The surface this binder covered was largely a stretch of strands and loops, with a helical edge, where aromatic rings lay among small residues and scattered charges. It belonged to a Knr4/Smi1-like domain-containing protein from Bacteroidota.

The target's sequence was: MKVNEVIDLIKSTYPDSWFKEVNQEWIKEIESKYSELPKNLKTLYNQLGYGGIGPSHYAIHVLMEPEEIYDPLTAKELAGKLIVGDDFAGCCYAYDTQDNWQFGYIEHTGEFESLEGVYSDFIDFLRALATNEKE

We started from this nanobody: QVQLQESGGGLVQPGGSLRLSCAASGSGFKINGMGWYRQDPGKGRELVALINNAGKTYYAGSVKGRFTISRDNAKNTVYLEMSSLKPEDTAVYYCNAFLVDGDREFRYFWGQGTQVTVSS

Computed backbone of the complex, before any changes:
Amino acid sequence: MKVNEVIDLIKSTYPDSWFKEVNQEWIKEIESKYSELPKNLKTLYNQLGYGGIGPSHYAIHVLMEPEEIYDPLTAKELAGKLIVGDDFAGCCYAYDTQDNWQFGYIEHTGEFESLEGVYSDFIDFLRALATNEKE
Amino acid sequence: QVQLQESGGGLVQPGGSLRLSCAASGSGFKINGMGWYRQDPGKGRELVALINNAGKTYYAGSVKGRFTISRDNAKNTVYLEMSSLKPEDTAVYYCNAFLVDGDREFRYFWGQGTQVTVSS
Repeated sequence: MKVNEVIDLIKSTYPDSWFKEVNQEWIKEIESKYSELPKNLKTLYNQLGYGGIGPSHYAIHVLMEPEEIYDPLTAKELAGKLIVGDDFAGCCYAYDTQDNWQFGYIEHTGEFESLEGVYSDFIDFLRALATNEKE
Repeated sequence: QVQLQESGGGLVQPGGSLRLSCAASGSGFKINGMGWYRQDPGKGRELVALINNAGKTYYAGSVKGRFTISRDNAKNTVYLEMSSLKPEDTAVYYCNAFLVDGDREFRYFWGQGTQVTVSS
């Protein structure tokens, strides 16, 4: 499913959602510090932005660094994992910029787990969320 | 600027109960989630319990069935009811809040922590 089709599905399934424009200077700063974003993720930010789905069921984050969320010791172990999603119930979805932007999640224990073979990327996870097929 | 203030910690015997509170103060914020973490010296903070605006909750396996998180949206306050306390629950407990700051972006804030000590 293309990114625009996932966006339309989210908006039709969760009409009470809210979204705001992404700060493009932050995207440039991230790309300078790490590397260029995956195409689908950049398209998601450009066409949808960030915000709350439903409006408090799930959050789309703009590549938050671990030190913005976790204590210093945990954040050090998560260096290079950038957070893109949060269900506010103990799991964050993230990309590992130090492993070719591999998609995965951070468990409540602070450990990163790859979602290779489960979801191709964050947009695929959002498709599953919007169809109640999420893992 | 948002400030989080914990209260309710203290010394309690095994099997006892405590109620922790965390109040968020400030203006122009919408709180999306609040919760509790705990920390032993020299280790990272472990998630204990979370609650979001929709009422979705999470409990660490070690506290499930013994701890209850609840929220008073009118007061921007989260509570942790702790019962059947064990020596292993001894830690500094930190409040955490996840909120939208005005019209910009999500932010996470931490309290200063409150000590819970379970010993005879």

Numbering ran sequentially along each chain, without an antibody scheme, and every edit was in the binder. All the structures and outcomes you will hear about were computed, and none was confirmed by experiment. Each design was compared with the best so far, the incumbent. At first that was the starting nanobody, which could not be placed reliably on the target.

We began with p.Thr57Gln + p.Tyr108Pro, in CDR2 and CDR3, which probably left the binder holding the target less tightly. Proline removed an aromatic ring and constrained the backbone, but with neither version reliably placed, contacts offered no explanation.

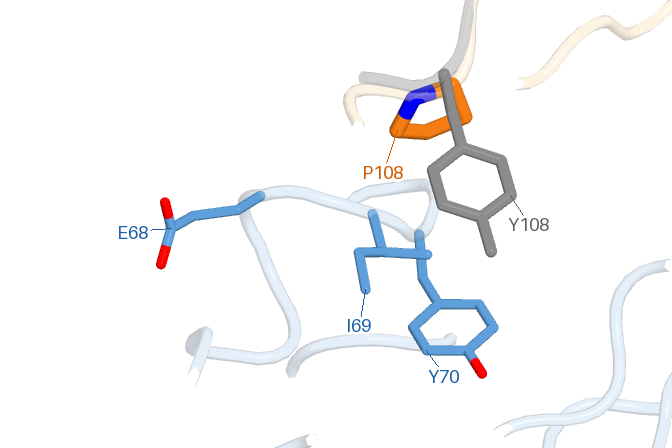
The edit p.Tyr108Pro near target Glu68, Ile69 and Tyr70, with the old binder laid onto the new pose; in close-ups, old side chains are gray, new ones orange and target residues blue. Here and below, any dashes link polar atoms that lie close in one sampled model; the text goes by what most predictions agree on, which may be fewer bonds.

The design p.Lys56Phe + p.Tyr108Leu, in the same loops, was expected to fall behind the incumbent if tested. Both new side chains were hydrophobic, yet no dependable pose emerged, and we could not separate their effects.

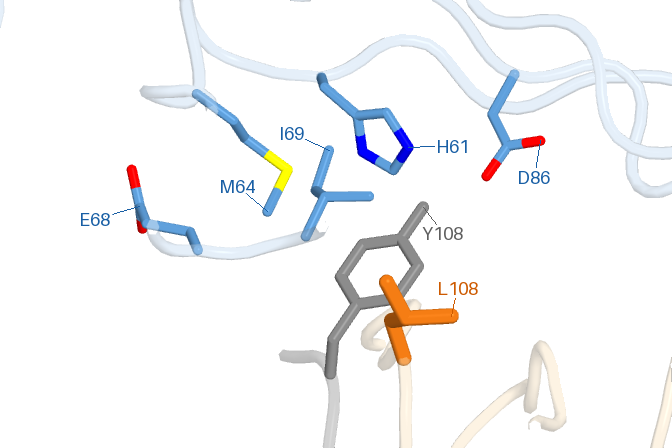
The edit p.Tyr108Leu near target His61, Met64, Ile69 and Asp86.

The predicted affinity of p.Val100Arg + p.Tyr108Met trailed the incumbent's. CDR3 gained a charge and traded a ring for a flexible chain, while its placement remained uncertain.

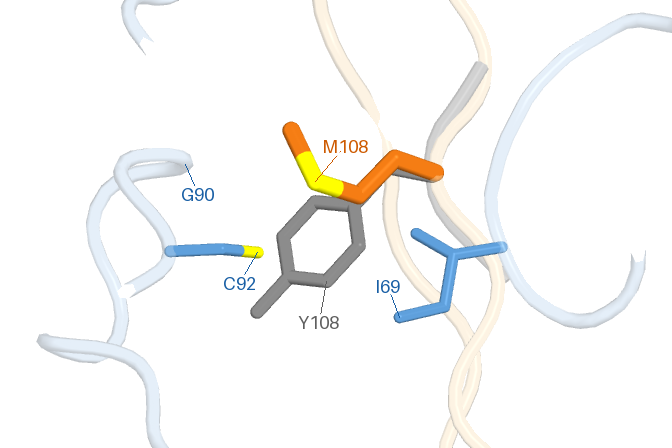
The edit p.Tyr108Met near target Ile69, Gly90 and Cys92, with the old binder laid onto the new pose.

Applied alone, p.Phe106Thr disfavored binding in the model. Threonine offered CDR3 much less hydrophobic surface, though without a settled pose we could name no lost contact.

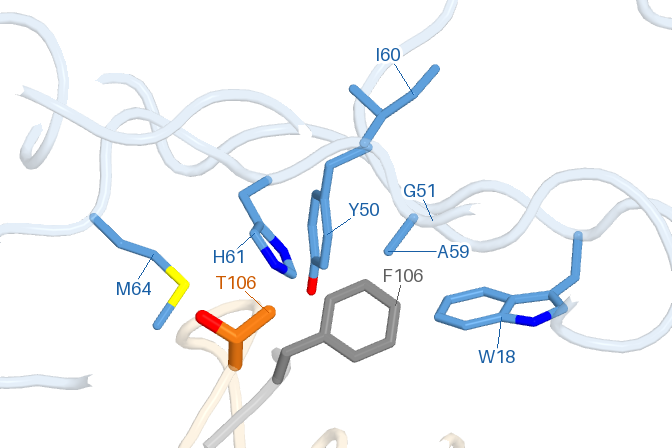
The edit p.Phe106Thr near target Trp18, Gly51, Ala59 and His61.

Probably, p.Asp103Glu left binding about as tight as before. A pose did emerge, with the backbone of this CDR3 residue hydrogen-bonded to the target's Lys20, but the starting sequence stayed the incumbent.

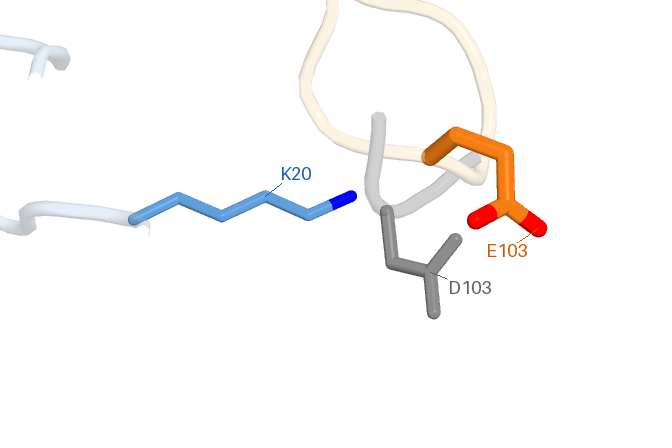
The edit p.Asp103Glu beside target Lys20.

With p.Asn52Arg, in CDR2, the prediction came out ahead. The binder now had a credible pose, in which arginine hydrogen-bonded to the backbone of target Ser56 and His57 and lay against His57 and Phe88. Its reach and hydrogen-bond donors plausibly anchored the loop. This became the incumbent.

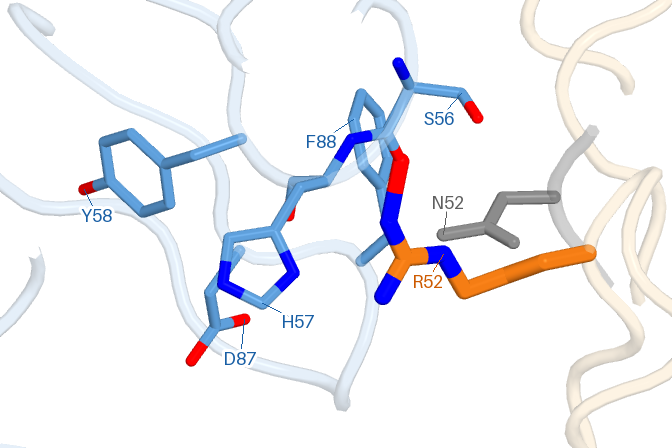
The edit p.Asn52Arg near target Ser56, His57 and Phe88.

The modelled affinity of p.Phe98Met exceeded the incumbent's, and the edit was kept. Both side chains at this CDR3 position touched the target's Phe88, but the binder's Tyr108 now also nestled against target Asp86. Perhaps flexible methionine let its neighbors settle more closely.

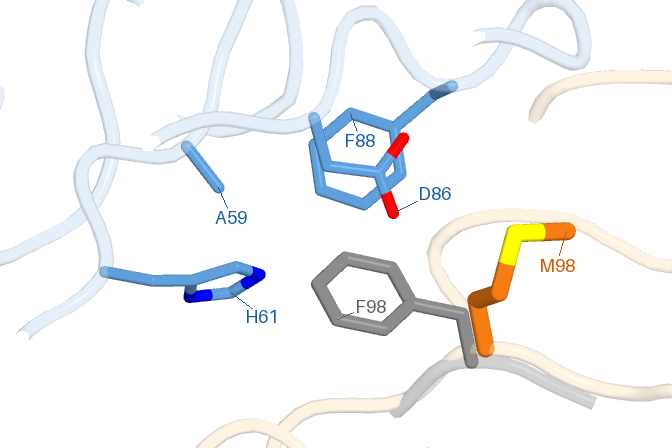
The edit p.Phe98Met near target His61, Asp86 and Phe88.

Applied next, p.Tyr108Arg strongly disfavored predicted binding. Tyrosine had hydrogen-bonded to the target's His61 and Asp86 while resting against Met64, Ile69 and Asp86. With arginine, the pose became unreliable, suggesting that a charge complementary to Asp86 could not replace a ring tipped with a hydroxyl.

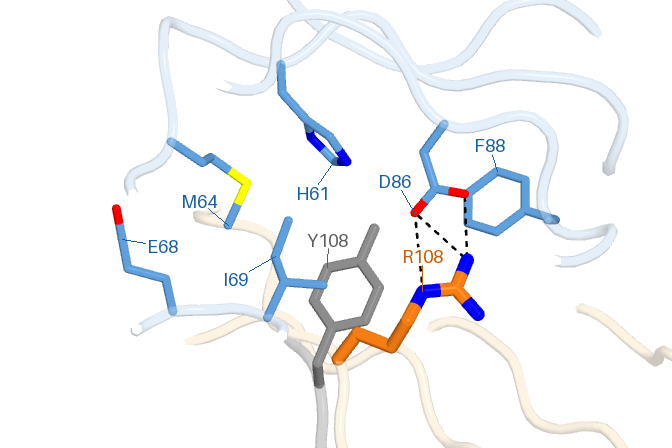
The edit p.Tyr108Arg near target His61, Met64, Ile69 and Asp86.

The edit p.Val100Tyr probably loosened binding. Valine had leaned on the target's Trp18, whereas tyrosine found no lasting contact. The binder's Glu105 also lost its salt bridge to target Lys20 and hydrogen bond to Tyr50, and the binder's Phe106 left target Phe88. The larger ring may have displaced CDR3.

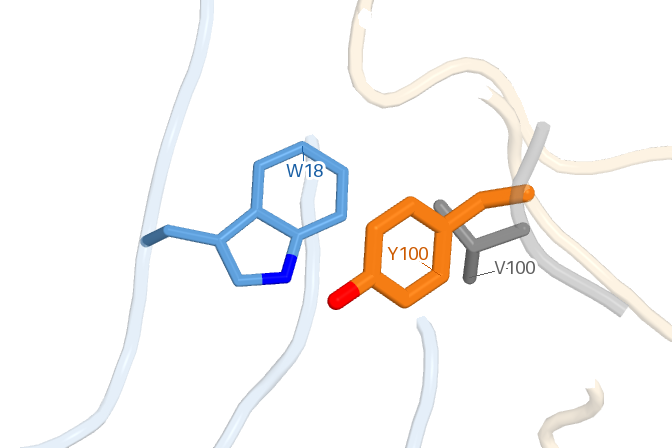
The edit p.Val100Tyr beside target Trp18.

If tested, p.Phe106Tyr was expected to finish behind the incumbent. Either ring touched the target's Trp18, Ala59, His61 and Phe88, with tyrosine meeting Gly52 instead of Gly51. The added hydroxyl gained no hydrogen bond to the target, so it may have been costly to bury.

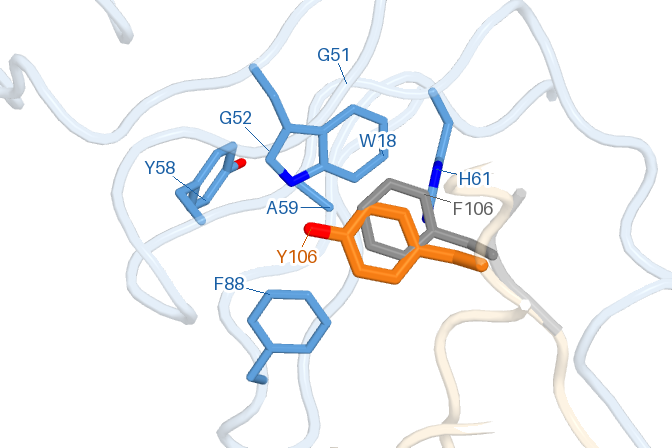
The edit p.Phe106Tyr among target Trp18, Gly51, Gly52, Ala59, His61 and Phe88.

The computed affinity of p.Tyr58Val + p.Asp103Glu surpassed the incumbent's, and both edits went forward. In CDR2, tyrosine's hydrogen bond and packing with target His108 gave way to valine's hydrophobic contact with Ala89. Residue 103 kept its backbone bond to target Lys20. Glutamate had been neutral earlier, but in a different background, so the credit remained unassigned.

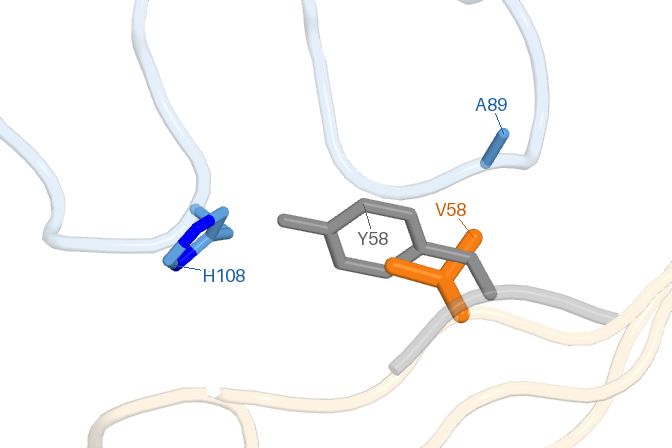
The edit p.Tyr58Val near target Ala89 and His108.

In the model, p.Glu105Ala + p.Tyr108Phe heavily disfavored binding, and no trustworthy pose remained. Alanine removed the carboxylate that had engaged the target's Lys20 and Tyr50, while phenylalanine lacked the hydroxyl for His61 and Asp86. Either loss could have been responsible.

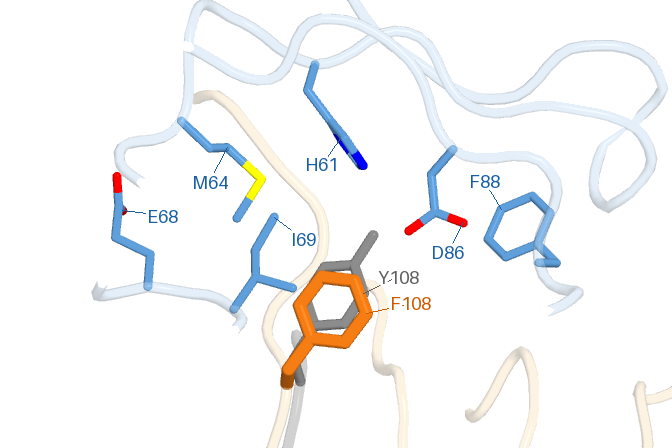
The edit p.Tyr108Phe near target His61, Met64, Ile69 and Asp86.

Probably, p.Val100Leu left the binder holding on far less tightly. Leucine still touched the target's Trp18, but the binder's Glu105 lost its bonds to target Lys20 and Tyr50, and the binder's Phe106 slipped off target Gly52. As with tyrosine, extra bulk seemed to disturb the loop in this background.

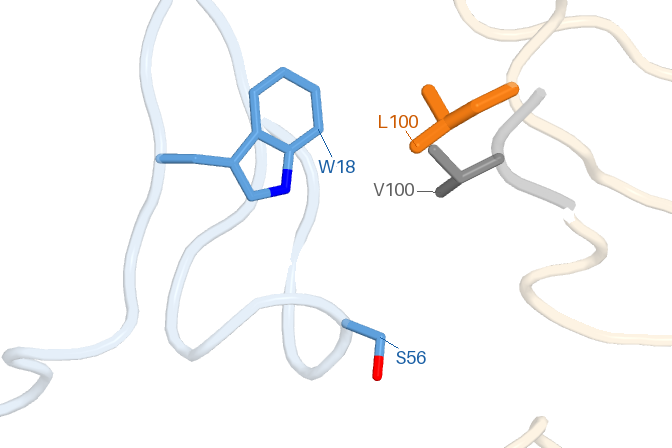
The edit p.Val100Leu near target Trp18 and Ser56.

We could expect p.Arg104Leu to test about level with the incumbent, and it was not kept. Leucine lay against the target's Trp18 as arginine had, although the binder's Phe106 lost touch with target Gly52. The positive charge at this CDR3 position appeared dispensable.

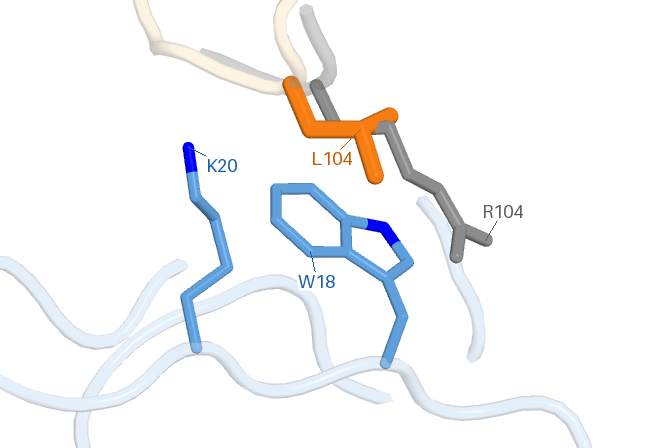
The edit p.Arg104Leu near target Trp18 and Lys20.

The predicted affinity of p.Leu50Ile + p.Tyr108Arg fell far short of the incumbent's. In CDR2, isoleucine preserved the contact with target Ala89. Arginine touched target Ile69 and formed a salt bridge with Asp86, but gave up His61 and Met64. The binder's Trp110 lost its hydrogen bond to the target's Ile69 backbone, and the binder's Phe106 left target Gly52. Arginine was the likelier cause, given its earlier result alone.

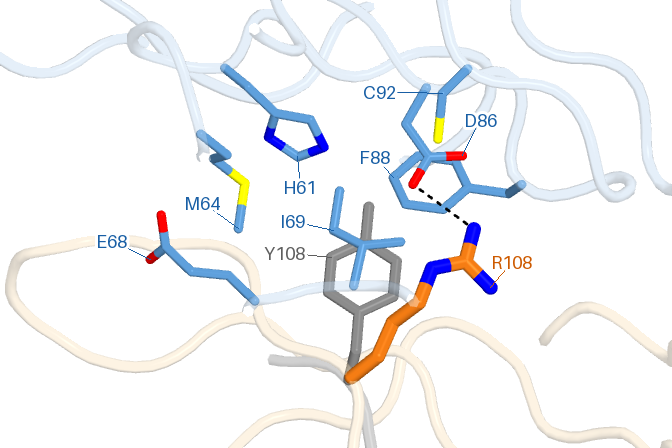
The edit p.Tyr108Arg near target His61, Met64, Ile69 and Asp86.

On its own, p.Tyr108Asn sharply disfavored computed binding and left the pose uncertain. Asparagine could form hydrogen bonds, but presumably lacked the reach and flat surface to span the target's His61, Asp86, Met64 and Ile69.

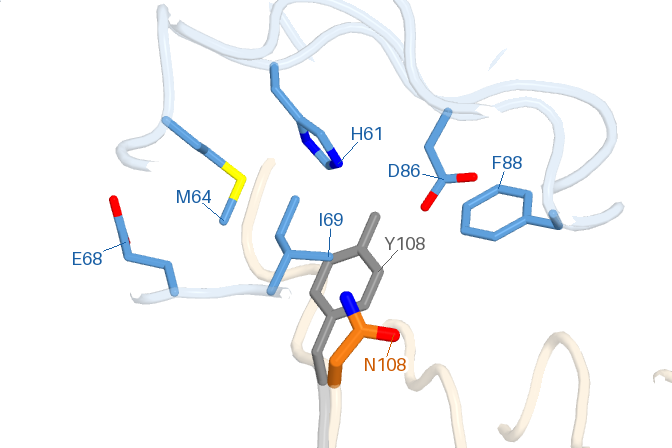
The edit p.Tyr108Asn near target His61, Met64, Ile69 and Asp86, with the variant laid onto the earlier design's pose.

In CDR1, p.Asn32Leu + p.Gly33Tyr probably tightened binding, and the pair entered the incumbent. Leucine gave up asparagine's hydrogen bond to target Ser56 but stayed against Phe88. Where glycine had made no lasting contact, tyrosine hydrogen-bonded to target Asp86 and packed against it and Phe88. The binder's framework Leu47 also gained a backbone-to-backbone bond with target His108. Together these apparently outweighed the packing lost between binder Phe106 and target Gly52 and Phe88, and between binder Tyr108 and target His61.

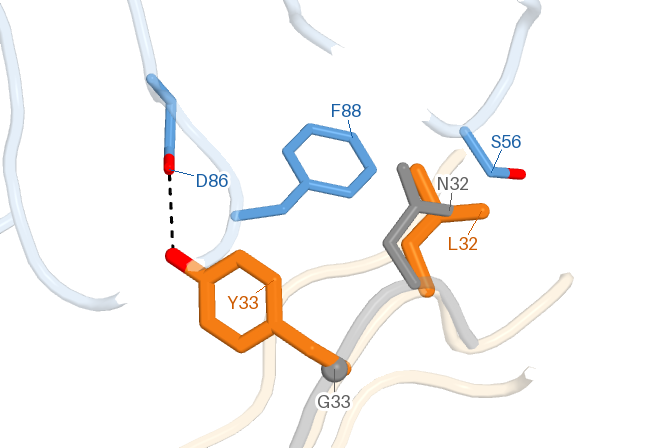
The edits p.Asn32Leu + p.Gly33Tyr near target Ser56, Asp86 and Phe88.

If tested, p.Ala54Asp + p.Val100Leu was expected to come out about even, so the incumbent stayed. In CDR2, aspartate only grazed the target's Ser56, where alanine had no stable contact, and leucine, like valine, met Trp18. Leucine's earlier penalty was not apparent, but we could not tell whether aspartate or the remodelled CDR1 had offset it.

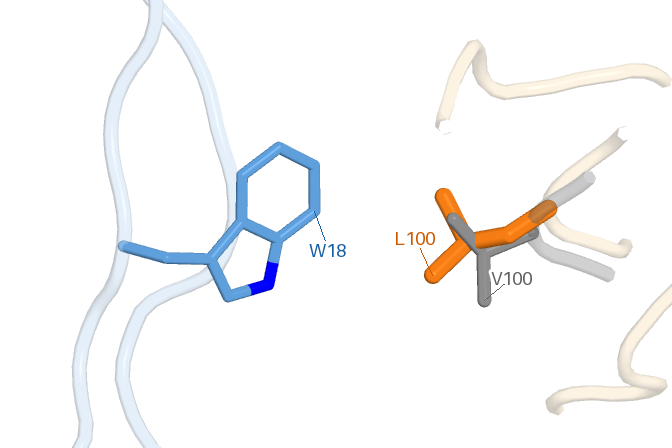
The edit p.Val100Leu beside target Trp18.

The best design overall therefore carried p.Asn32Leu + p.Gly33Tyr + p.Asn52Arg + p.Tyr58Val + p.Phe98Met + p.Asp103Glu. It had a confidently modelled interface and was predicted to bind far better than the start.

Its sequence was: QVQLQESGGGLVQPGGSLRLSCAASGSGFKILYMGWYRQDPGKGRELVALIRNAGKTVYAGSVKGRFTISRDNAKNTVYLEMSSLKPEDTAVYYCNAMLVDGEREFRYFWGQGTQVTVSS

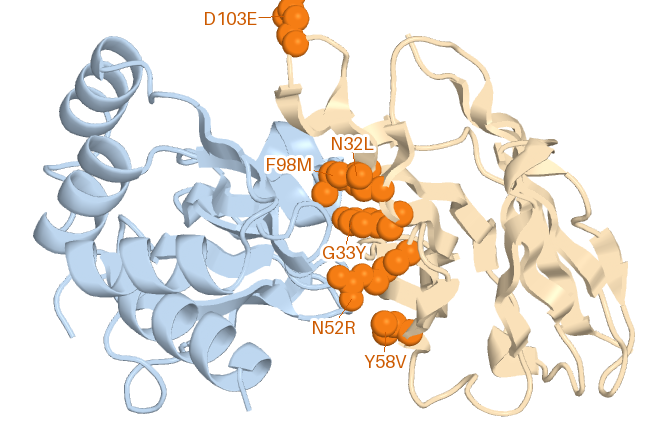
The final complex, with the target pale blue, the binder pale orange and side chains that differ from the start as orange spheres.

So what did this target want? The predictions favored a tyrosine at binder position 108, with its ring against target Met64 and Ile69 and its hydroxyl serving His61 and Asp86. They favored covering the target's Phe88 with binder Leu32, Tyr33, Arg52 and Met98, with Tyr33 also bonding to Asp86, and meeting target Ala89 with the aliphatic Leu50 and Val58.

Around the target's Trp18, they favored phenylalanine at binder position 106 and compact valine at 100, while 104 accepted arginine or leucine. Binder Glu105 supplied an acidic partner for target Lys20 and Tyr50, although it was never changed alone. The framework contributed too, with Arg45, Leu47 and Trp110 hydrogen-bonding to target Asp71, His108 and Ile69, respectively.

The predictions argued against replacing the binder's Tyr108, even with a salt-bridging residue, and against threonine or tyrosine at 106. They also made extra bulk at 100 a risk, particularly when it cost Glu105 its partners on the target.